A binder for a site built largely of β-strands faces a mixed chemical problem: it meets nonpolar side chains, polar ones and exposed backbone at once, and must make up for the water it displaces from every polar group. Here the site belongs to a transposase from Candidatus Enterovibrio escacola, and the sequence may cover just one domain.

Target: MGYRQVVLTLPEQLCILFHNHSNQKPLYSGFVILAKACLSKLIQAHFKSDACEIAAIIFIHTHSCNGNYNPHLHVILAEGAFFPSNQDWKWFQHLSLSQLRLFWQKHLLKLMEIEFPARQYVINLSCA

Starting design, an 88-residue minibinder: DPLYRIPIDAEDPDDNLSRDQAVNKIELLAAEPLKRLIMKSGREKRPLRAILNIKINGKPYILKASLADGVAIFPFGGITGDGIPLRN

Predicted starting complex, target first:
């Protein structure tokens, strides 16, 4: 029964969007929703159940230690899941960081396809 | 939404924690108390709010959280110490 500290970051293209946006609050809400979806899918895949629920603590950070604008999330993820049907908690051992990275990349790419359709995606990469 | 106030007293060998070190320690100290409240929110099927009154080497910090759907979220400015917000 432990907690895993995880840092979820954005690719540069999304950091630029966040920085230049006139109202950032909805963007950070979407960031948290994406993170919750990613972590839920990871834990649900482990238990082979779409009915289990994570326990996570998400801290929103807008800047890095050196003061640069760098939206990221500090996550403290309980290594387990709650099963509402039994009102029972099951511990999860040996969380794979490589699987977490793959799930996070998958969720980010899905978001990028929605917010930056292929045409916009190519334009943004050219402007770098 | 129900409000829970939780005191946490902790010590650190370093009397002079940087802002980032203090934030990191506060985040780790909050884990178990907030997990218990997240599970309570889930069992009761209702959002909760929490205020954690944390002392590190006697220095006070306040951590405010909203808890719902298996997640505790700390929005911008949710952590304060010495009357000054430590982090967004």
């Amino acid at each position: 029964m432990g907690y895993r500290q995880v840092v979820l970051t954005l690719p540069e293209q999304l950091c630029i969007l966040f920085h230049n946006h006139s109202n950032q609050k909805p963007l950070y809400s979407g960031f948290v929703i994406l993170a919750k979806a990613c972590l839920s899918k990871l834990i649900q895949a482990h238990f082979k159940s779409d009915a289990c629920e994570i326990a996570a603590i998400i801290f929103i950070h807008t800047h890095s230690c050196n003061g640069n604008y760098n939206p990221h999330l500090h996550v403290i993820l309980a290594e387990g899941a709650f099963f509402p049907s039994n009102q029972d908690w099951k511990w999860f051992q040996h969380l794979s960081l490589s699987q977490l990275r793959l799930f996070w990349q998958k969720h980010l790419l899905k978001l990028m396809e929605i917010e930056f359709p292929a045409r916009q995606y190519v334009i943004n990469l050219s402007c770098a | 939404d129900p409000l829970y106030r939780i005191p946490i007293d902790a010590e650190d060998p370093d009397d002079n924690l940087s802002r980032d070190q203090a934030v990191n320690k506060i985040e780790l100290l909050a884990a178990e108390p907030l997990k218990r409240l997240i599970m309570k929110s889930g069992r009761e099927k209702r959002p909760l709010r929490a205020i954690l009154n944390i002392k590190i080497n006697g220095k006070p910090y306040i951590l405010k959280a909203s808890l719902a759907d298996g997640v505790a979220i700390f929005p911008f400015g949710g952590i304060t110490g010495d009357g000054i917000p430590l982090r967004n």

All structures and binding changes below are computational predictions, not observations. Each round mutates the running best, which is replaced only when a variant ranks above it.

## Round 1: D69N/R87N

Binder loop residue Asp69 forms a salt bridge with target Lys36, while Arg87, also in a loop, grazes target His63, Ser64 and Cys65. With D69N/R87N, the binder is predicted to bind as before. Asn69 only brushes Lys36, as Asn87 does target Ile60. Neither charge seems essential, though two effects could cancel.

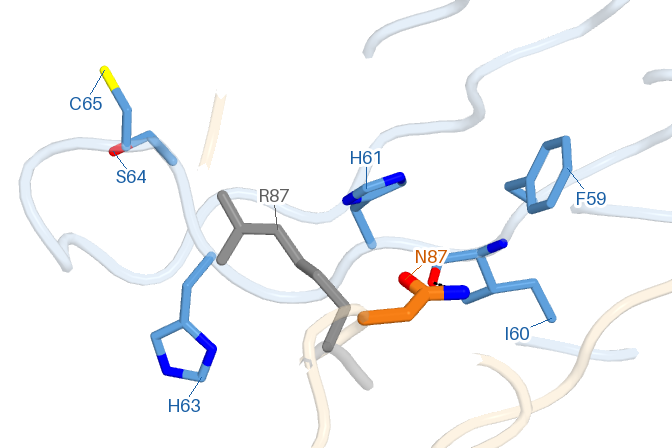
R87N near target Ile60, His61 and His63, with the old side chain gray, the new one orange and target residues blue. Here and below, any dashes link polar atoms that lie close in one sampled model; the text goes by what most predictions agree on, which may be fewer bonds.

## Round 2: D69N

D69N alone removes the binder charge that pairs with target Lys36. It yields a binder expected to grip just as firmly as the running best. Asn69 hardly reaches the lysine, so the salt bridge probably adds little, as is common where water competes for both charges.

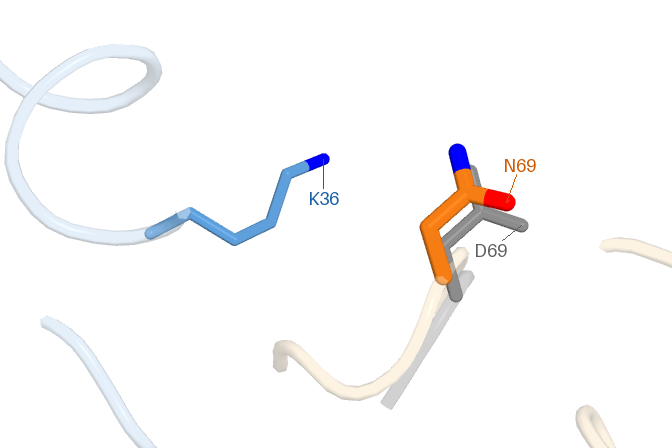
D69N beside target Lys36.

## Round 3: G42R

Gly42, in the binder's first helix, has no lasting target contact. For G42R, the prediction is a large affinity gain, and the mutation is carried forward. Arg42 lies against target Glu53, Phe82 and Trp89, forms a salt bridge with Glu53 and hydrogen-bonds to the backbone of target Ile54. Its long chain likely supplies packing while delivering a charged tip to partners glycine cannot reach.

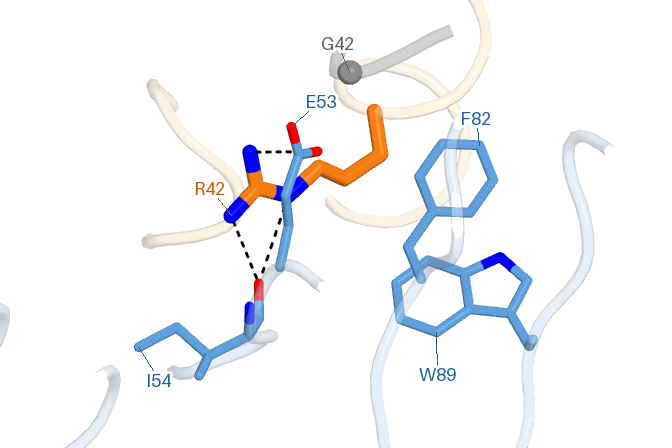
G42R with target Glu53, Ile54, Phe82 and Trp89.

## Round 4: K35W

Lys35, on the same helix, rests against target Tyr3. The modelled interaction of the K35W variant loses a great deal of strength against the running best. The complex cannot be placed reliably, so no contacts explain the loss; the indole may simply be too bulky.

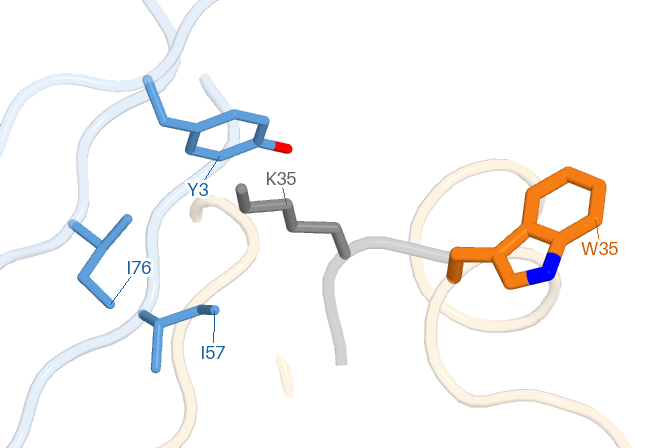
K35W laid onto the earlier design's pose, near target Tyr3, Ile57 and Ile76.

## Round 5: R42N

R42N replaces the binder arginine that engages target Glu53, Ile54, Phe82 and Trp89. The binder is now predicted to bind less readily. Asn42 merely skims the first three, which suggests that reach, charge or both matter here.

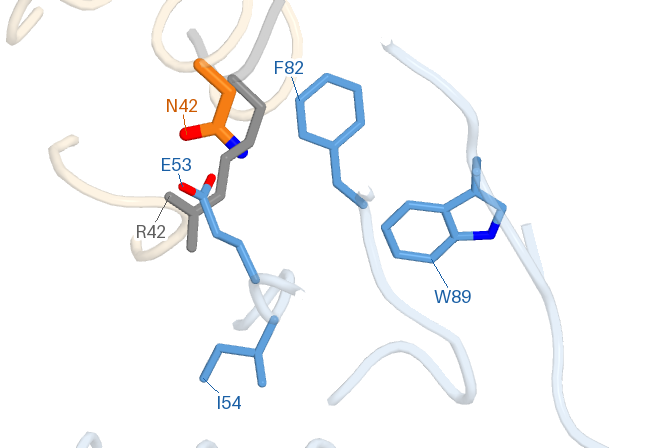
R42N with target Glu53, Ile54, Phe82 and Trp89.

## Round 6: E27V

Glu27 of the binder helix leans on target Phe59 and hydrogen-bonds to target His61. E27V yields a binder computed to grip less firmly than the running best. Val27 touches target Phe59 and Ile76, but the pose shifts: the helix gains contacts with target Tyr3, while binder Arg42 leaves target Trp89. The missing hydrogen bond may have helped position the helix.

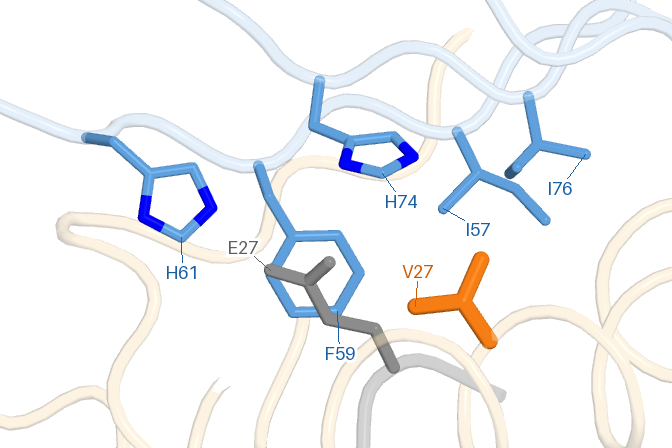
E27V among target Phe59, His61, His74 and Ile76.

## Round 7: F76P/R87N

Binder loop residue Phe76 touches target Thr62, and Arg87 has no steady partner. F76P/R87N brings a predicted loss of affinity. Pro76 meets target Ile60 and Thr62, while Asn87 brushes Ile60 and His61. These contacts do not explain the loss. Proline may constrain the loop unfavorably, but it is not tested alone.

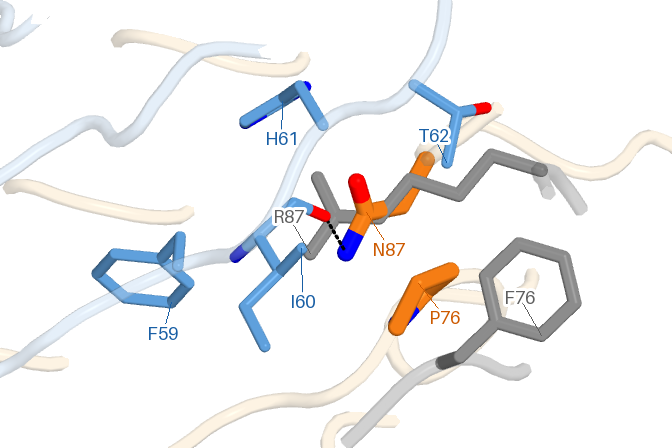
F76P/R87N along target Phe59, Ile60, His61 and Thr62.

## Round 8: K35F/R87N

K35F/R87N replaces the binder lysine lying on target Tyr3 and the unpartnered arginine. The modelled interaction gains strength over the running best, and both mutations are kept.

Phe35 nestles among target Tyr3, Ala55, Ala56, Ile57, Ile76 and Ala78. Asn87 hydrogen-bonds to the backbone of target Ile60 and touches His61. A phenyl ring plausibly fills this nonpolar patch where an indole would crowd it, although the gain belongs to the pair.

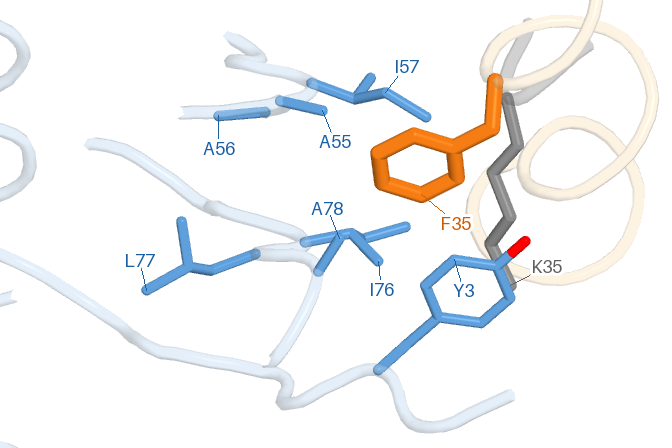
K35F among target Tyr3, Ala55, Ile57, Ile76 and Ala78.

## Round 9: E27S/N88L

Binder Glu27 now hydrogen-bonds to both His61 and His74 of the target, and the terminal Asn88 pairs its backbone with that of target His63. With E27S/N88L, the binder is predicted to bind far less readily. Ser27 retains only the contact with target Phe59, and Leu88 loses the backbone bond. Releasing two polar attachments together may account for the size of the drop.

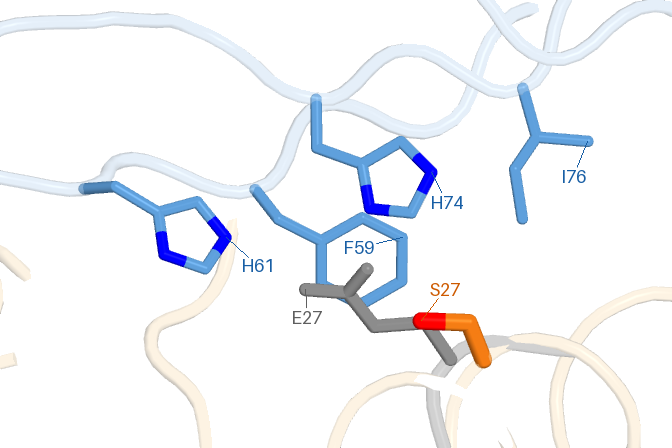
E27S facing target Phe59, His61 and His74.

## Round 10: E27A

E27A trims the binder glutamate that bridges the two target histidines to a methyl group. The resulting binder is expected to grip less firmly than the running best. Ala27 still touches target Phe59 but bonds to neither histidine, and binder Leu28 parts from target Gln5. The carboxylate appears to be what is missed.

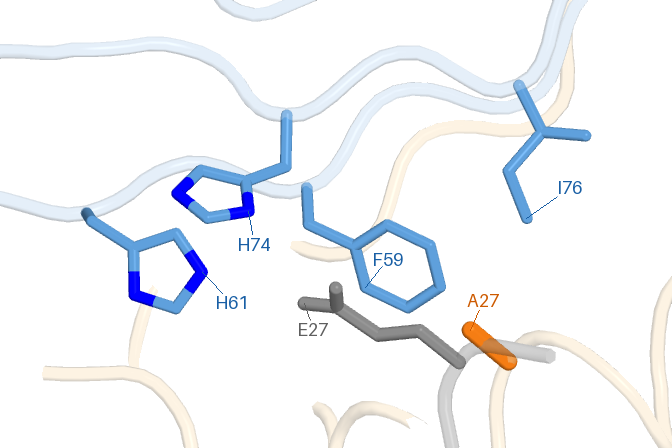
E27A facing target Phe59, His61 and His74.

## Round 11: N88L

N88L alone alters the binder residue whose backbone bonds to target His63. The prediction is essentially no change in affinity, and Asn88 stays. This time Leu88 keeps the bond, which needs no particular side chain. The loss in round 9 therefore probably depends on E27S, alone or in combination.

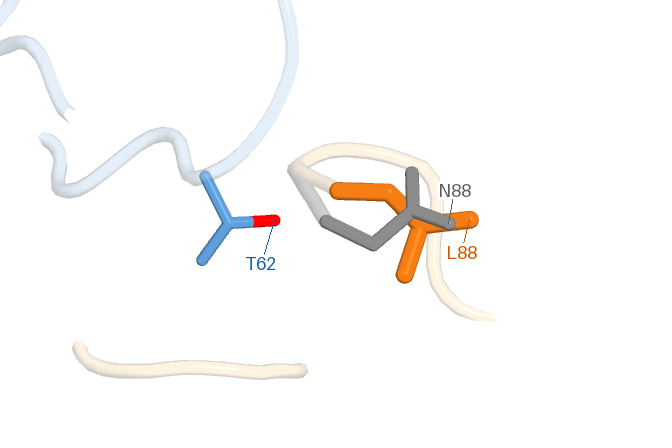
N88L beside target Thr62.

## Round 12: E27T/R42Y

E27T/R42Y changes both the binder's link to target His61 and His74 and its salt bridge to target Glu53. The computed interaction loses strength against the running best. Thr27 touches target Phe59 and Ile76 without bonding to the histidines. Tyr42 preserves packing with target Glu53 and Phe82 and the bond to Ile54, but lacks the charge. Either loss could be responsible.

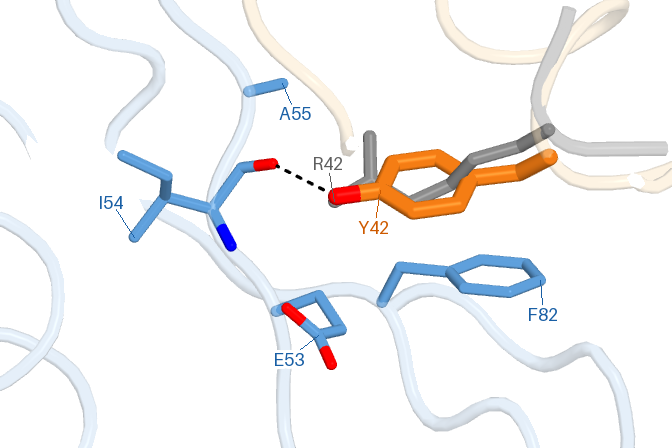
R42Y with target Glu53, Ile54 and Phe82.

## Round 13: A31W

Ala31 of the binder helix sits against target Ile76. With A31W, the binder is predicted to bind about as before, so alanine stays. Trp31 spreads over target Met1, Tyr3, Ile57, Ile76 and Ala78, while binder Phe35 gives up Tyr3, Ala56 and Ile57. The two rings seem to compete for one surface.

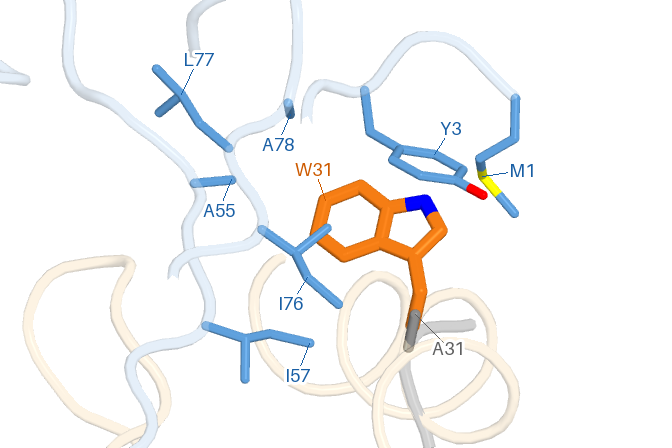
A31W among target Met1, Tyr3, Ile57, Ile76 and Ala78.

## Round 14: D69P

Binder Asp69 by now only grazes target Lys36. D69P yields a binder whose modelled grip is less firm than that of the running best. Pro69 has no stable partner, and binder Ala72 loses its packing with target Ile57. Since asparagine is tolerated in round 2, the likelier cause is proline's rigid backbone, just ahead of the strand that pairs with the target.

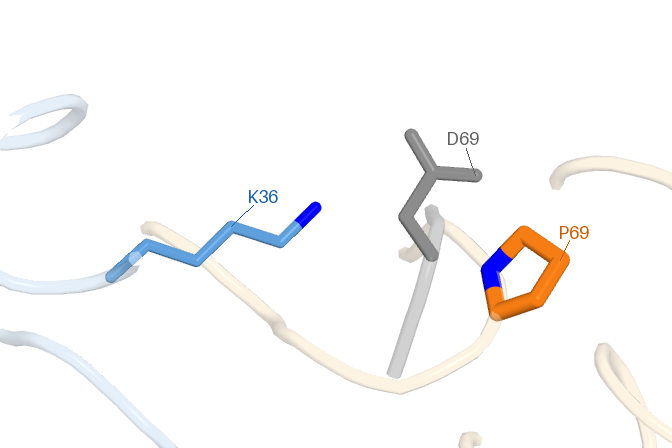
D69P beside target Lys36.

## Round 15: E27L

E27L puts a nonpolar side chain of similar size where binder Glu27 meets target Phe59, His61 and His74. A loss of affinity is predicted. Leu27 keeps only Phe59, and new contacts from binder Val23 and Asn87 to that ring apparently cannot replace the hydrogen bonds.

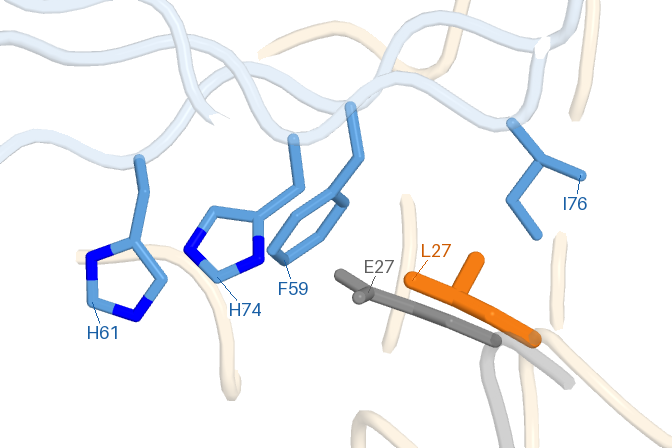
E27L facing target Phe59, His61 and His74.

## Round 16: L67I/N87S

Leu67, in the binder's third strand, makes no regular target contact, whereas Asn87 engages target Ile60 and His61. The modelled interaction of L67I/N87S keeps about the strength of the running best, and neither mutation is retained. Neither new residue holds on to the target. Asn87's contacts thus look dispensable, which hints, without proof, that Phe35 matters more in round 8.

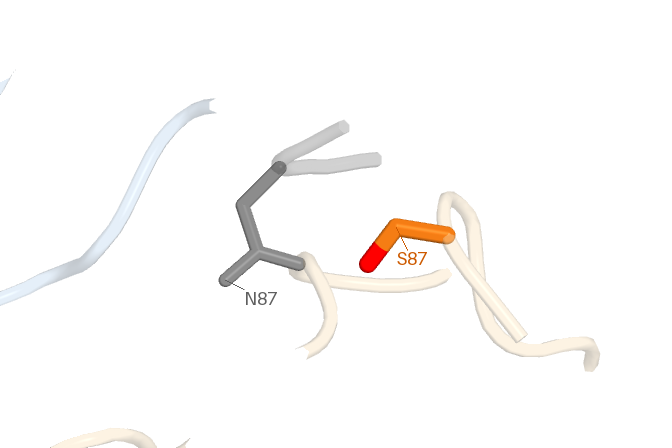
N87S with the old binder laid onto the new pose and no target residue near enough to draw.

## Round 17: D20I/A72V

Binder helix residue Asp20 skims target Cys65. Ala72, in the fourth strand, makes backbone bonds to target Ala56 and Ile58 and touches Ile57. With D20I/A72V, the binder is predicted to bind less readily. Ile20 now rests on Cys65, while Val72 keeps the backbone bonds but loses Ile57. A branched side chain may fit poorly at 72, though the two effects cannot be separated.

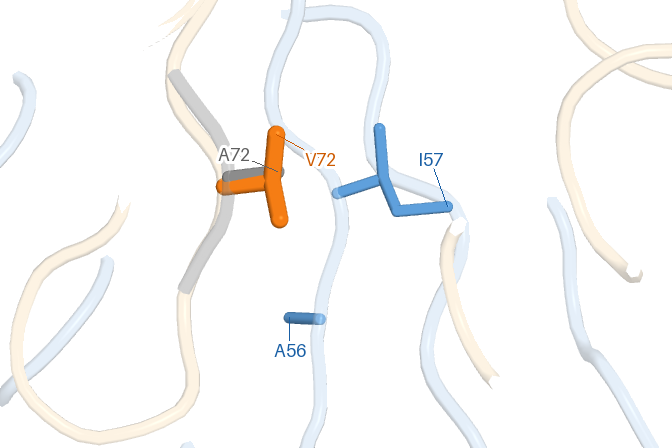
A72V beside target Ala56 and Ile57.

## Round 18: F74V

Binder Phe74, on the same strand, covers target Ile57 and Phe59 and makes backbone bonds to Ile58 and Ile60. F74V yields a binder expected to grip more firmly, and it becomes the running best. Val74 keeps those bonds and Phe59 but gives up Ile57, so contacts alone do not explain the gain. Valine's preference for β-strands may steady the pairing, or its smaller size may ease crowding.

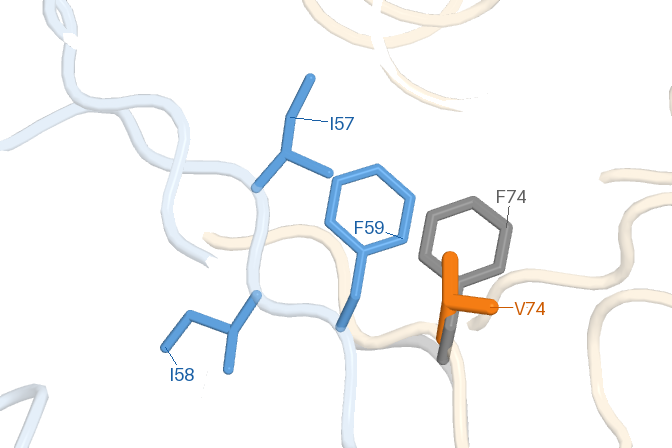
F74V along target Ile57, Ile58 and Phe59.

## Round 19: E27F

E27F places a ring where binder Glu27 touches target Phe59 and bonds to His61 and His74. The computed interaction loses strength against the running best. Phe27 lies against Phe59 and His74 but makes neither hydrogen bond, again suggesting that packing is not enough here.

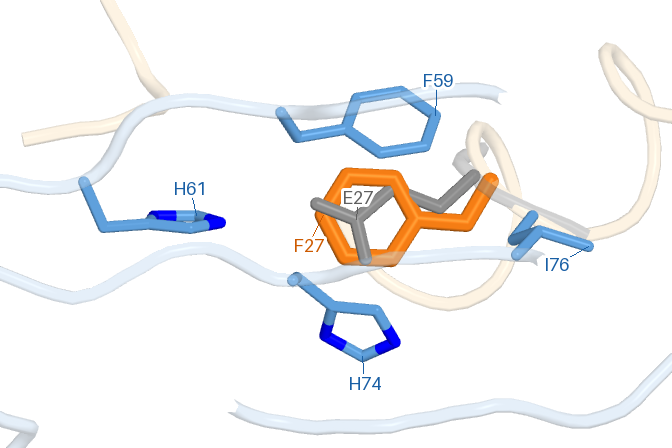
E27F facing target Phe59, His61 and His74.

## What this target wants

The best design of the series comes from round 18. It carries K35F/G42R/F74V/R87N and is predicted, with a confidently modelled interface, to bind far better than the start.

Final design: DPLYRIPIDAEDPDDNLSRDQAVNKIELLAAEPLFRLIMKSRREKRPLRAILNIKINGKPYILKASLADGVAIVPFGGITGDGIPLNN

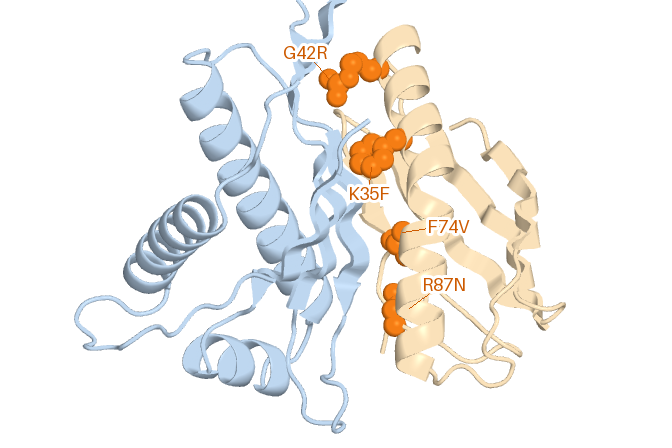
The final complex, with the target pale blue, the binder pale orange and side chains that differ from the start as orange spheres.

The predictions favor a binder helix with three kinds of side chain. Position 27 prefers glutamate, bonded to target His61 and His74; every variant that replaces it ranks lower. Position 35 suits phenylalanine, set into the nonpolar patch around target Ile57 and Ile76. Position 42 prefers arginine, long and positive enough to engage target Glu53 and the Ile54 backbone.

Beside the helix, the favored design pairs the backbone of binder residues 70, 72 and 74 with target Ala56, Ile58 and Ile60, keeping alanine at 72 and valine at 74. The predictions argue against tryptophan at 35 and proline at 69 and, less certainly, against proline at 76 and valine at 72. Extra bulk at 31 and the charge at 69 offer little expected benefit.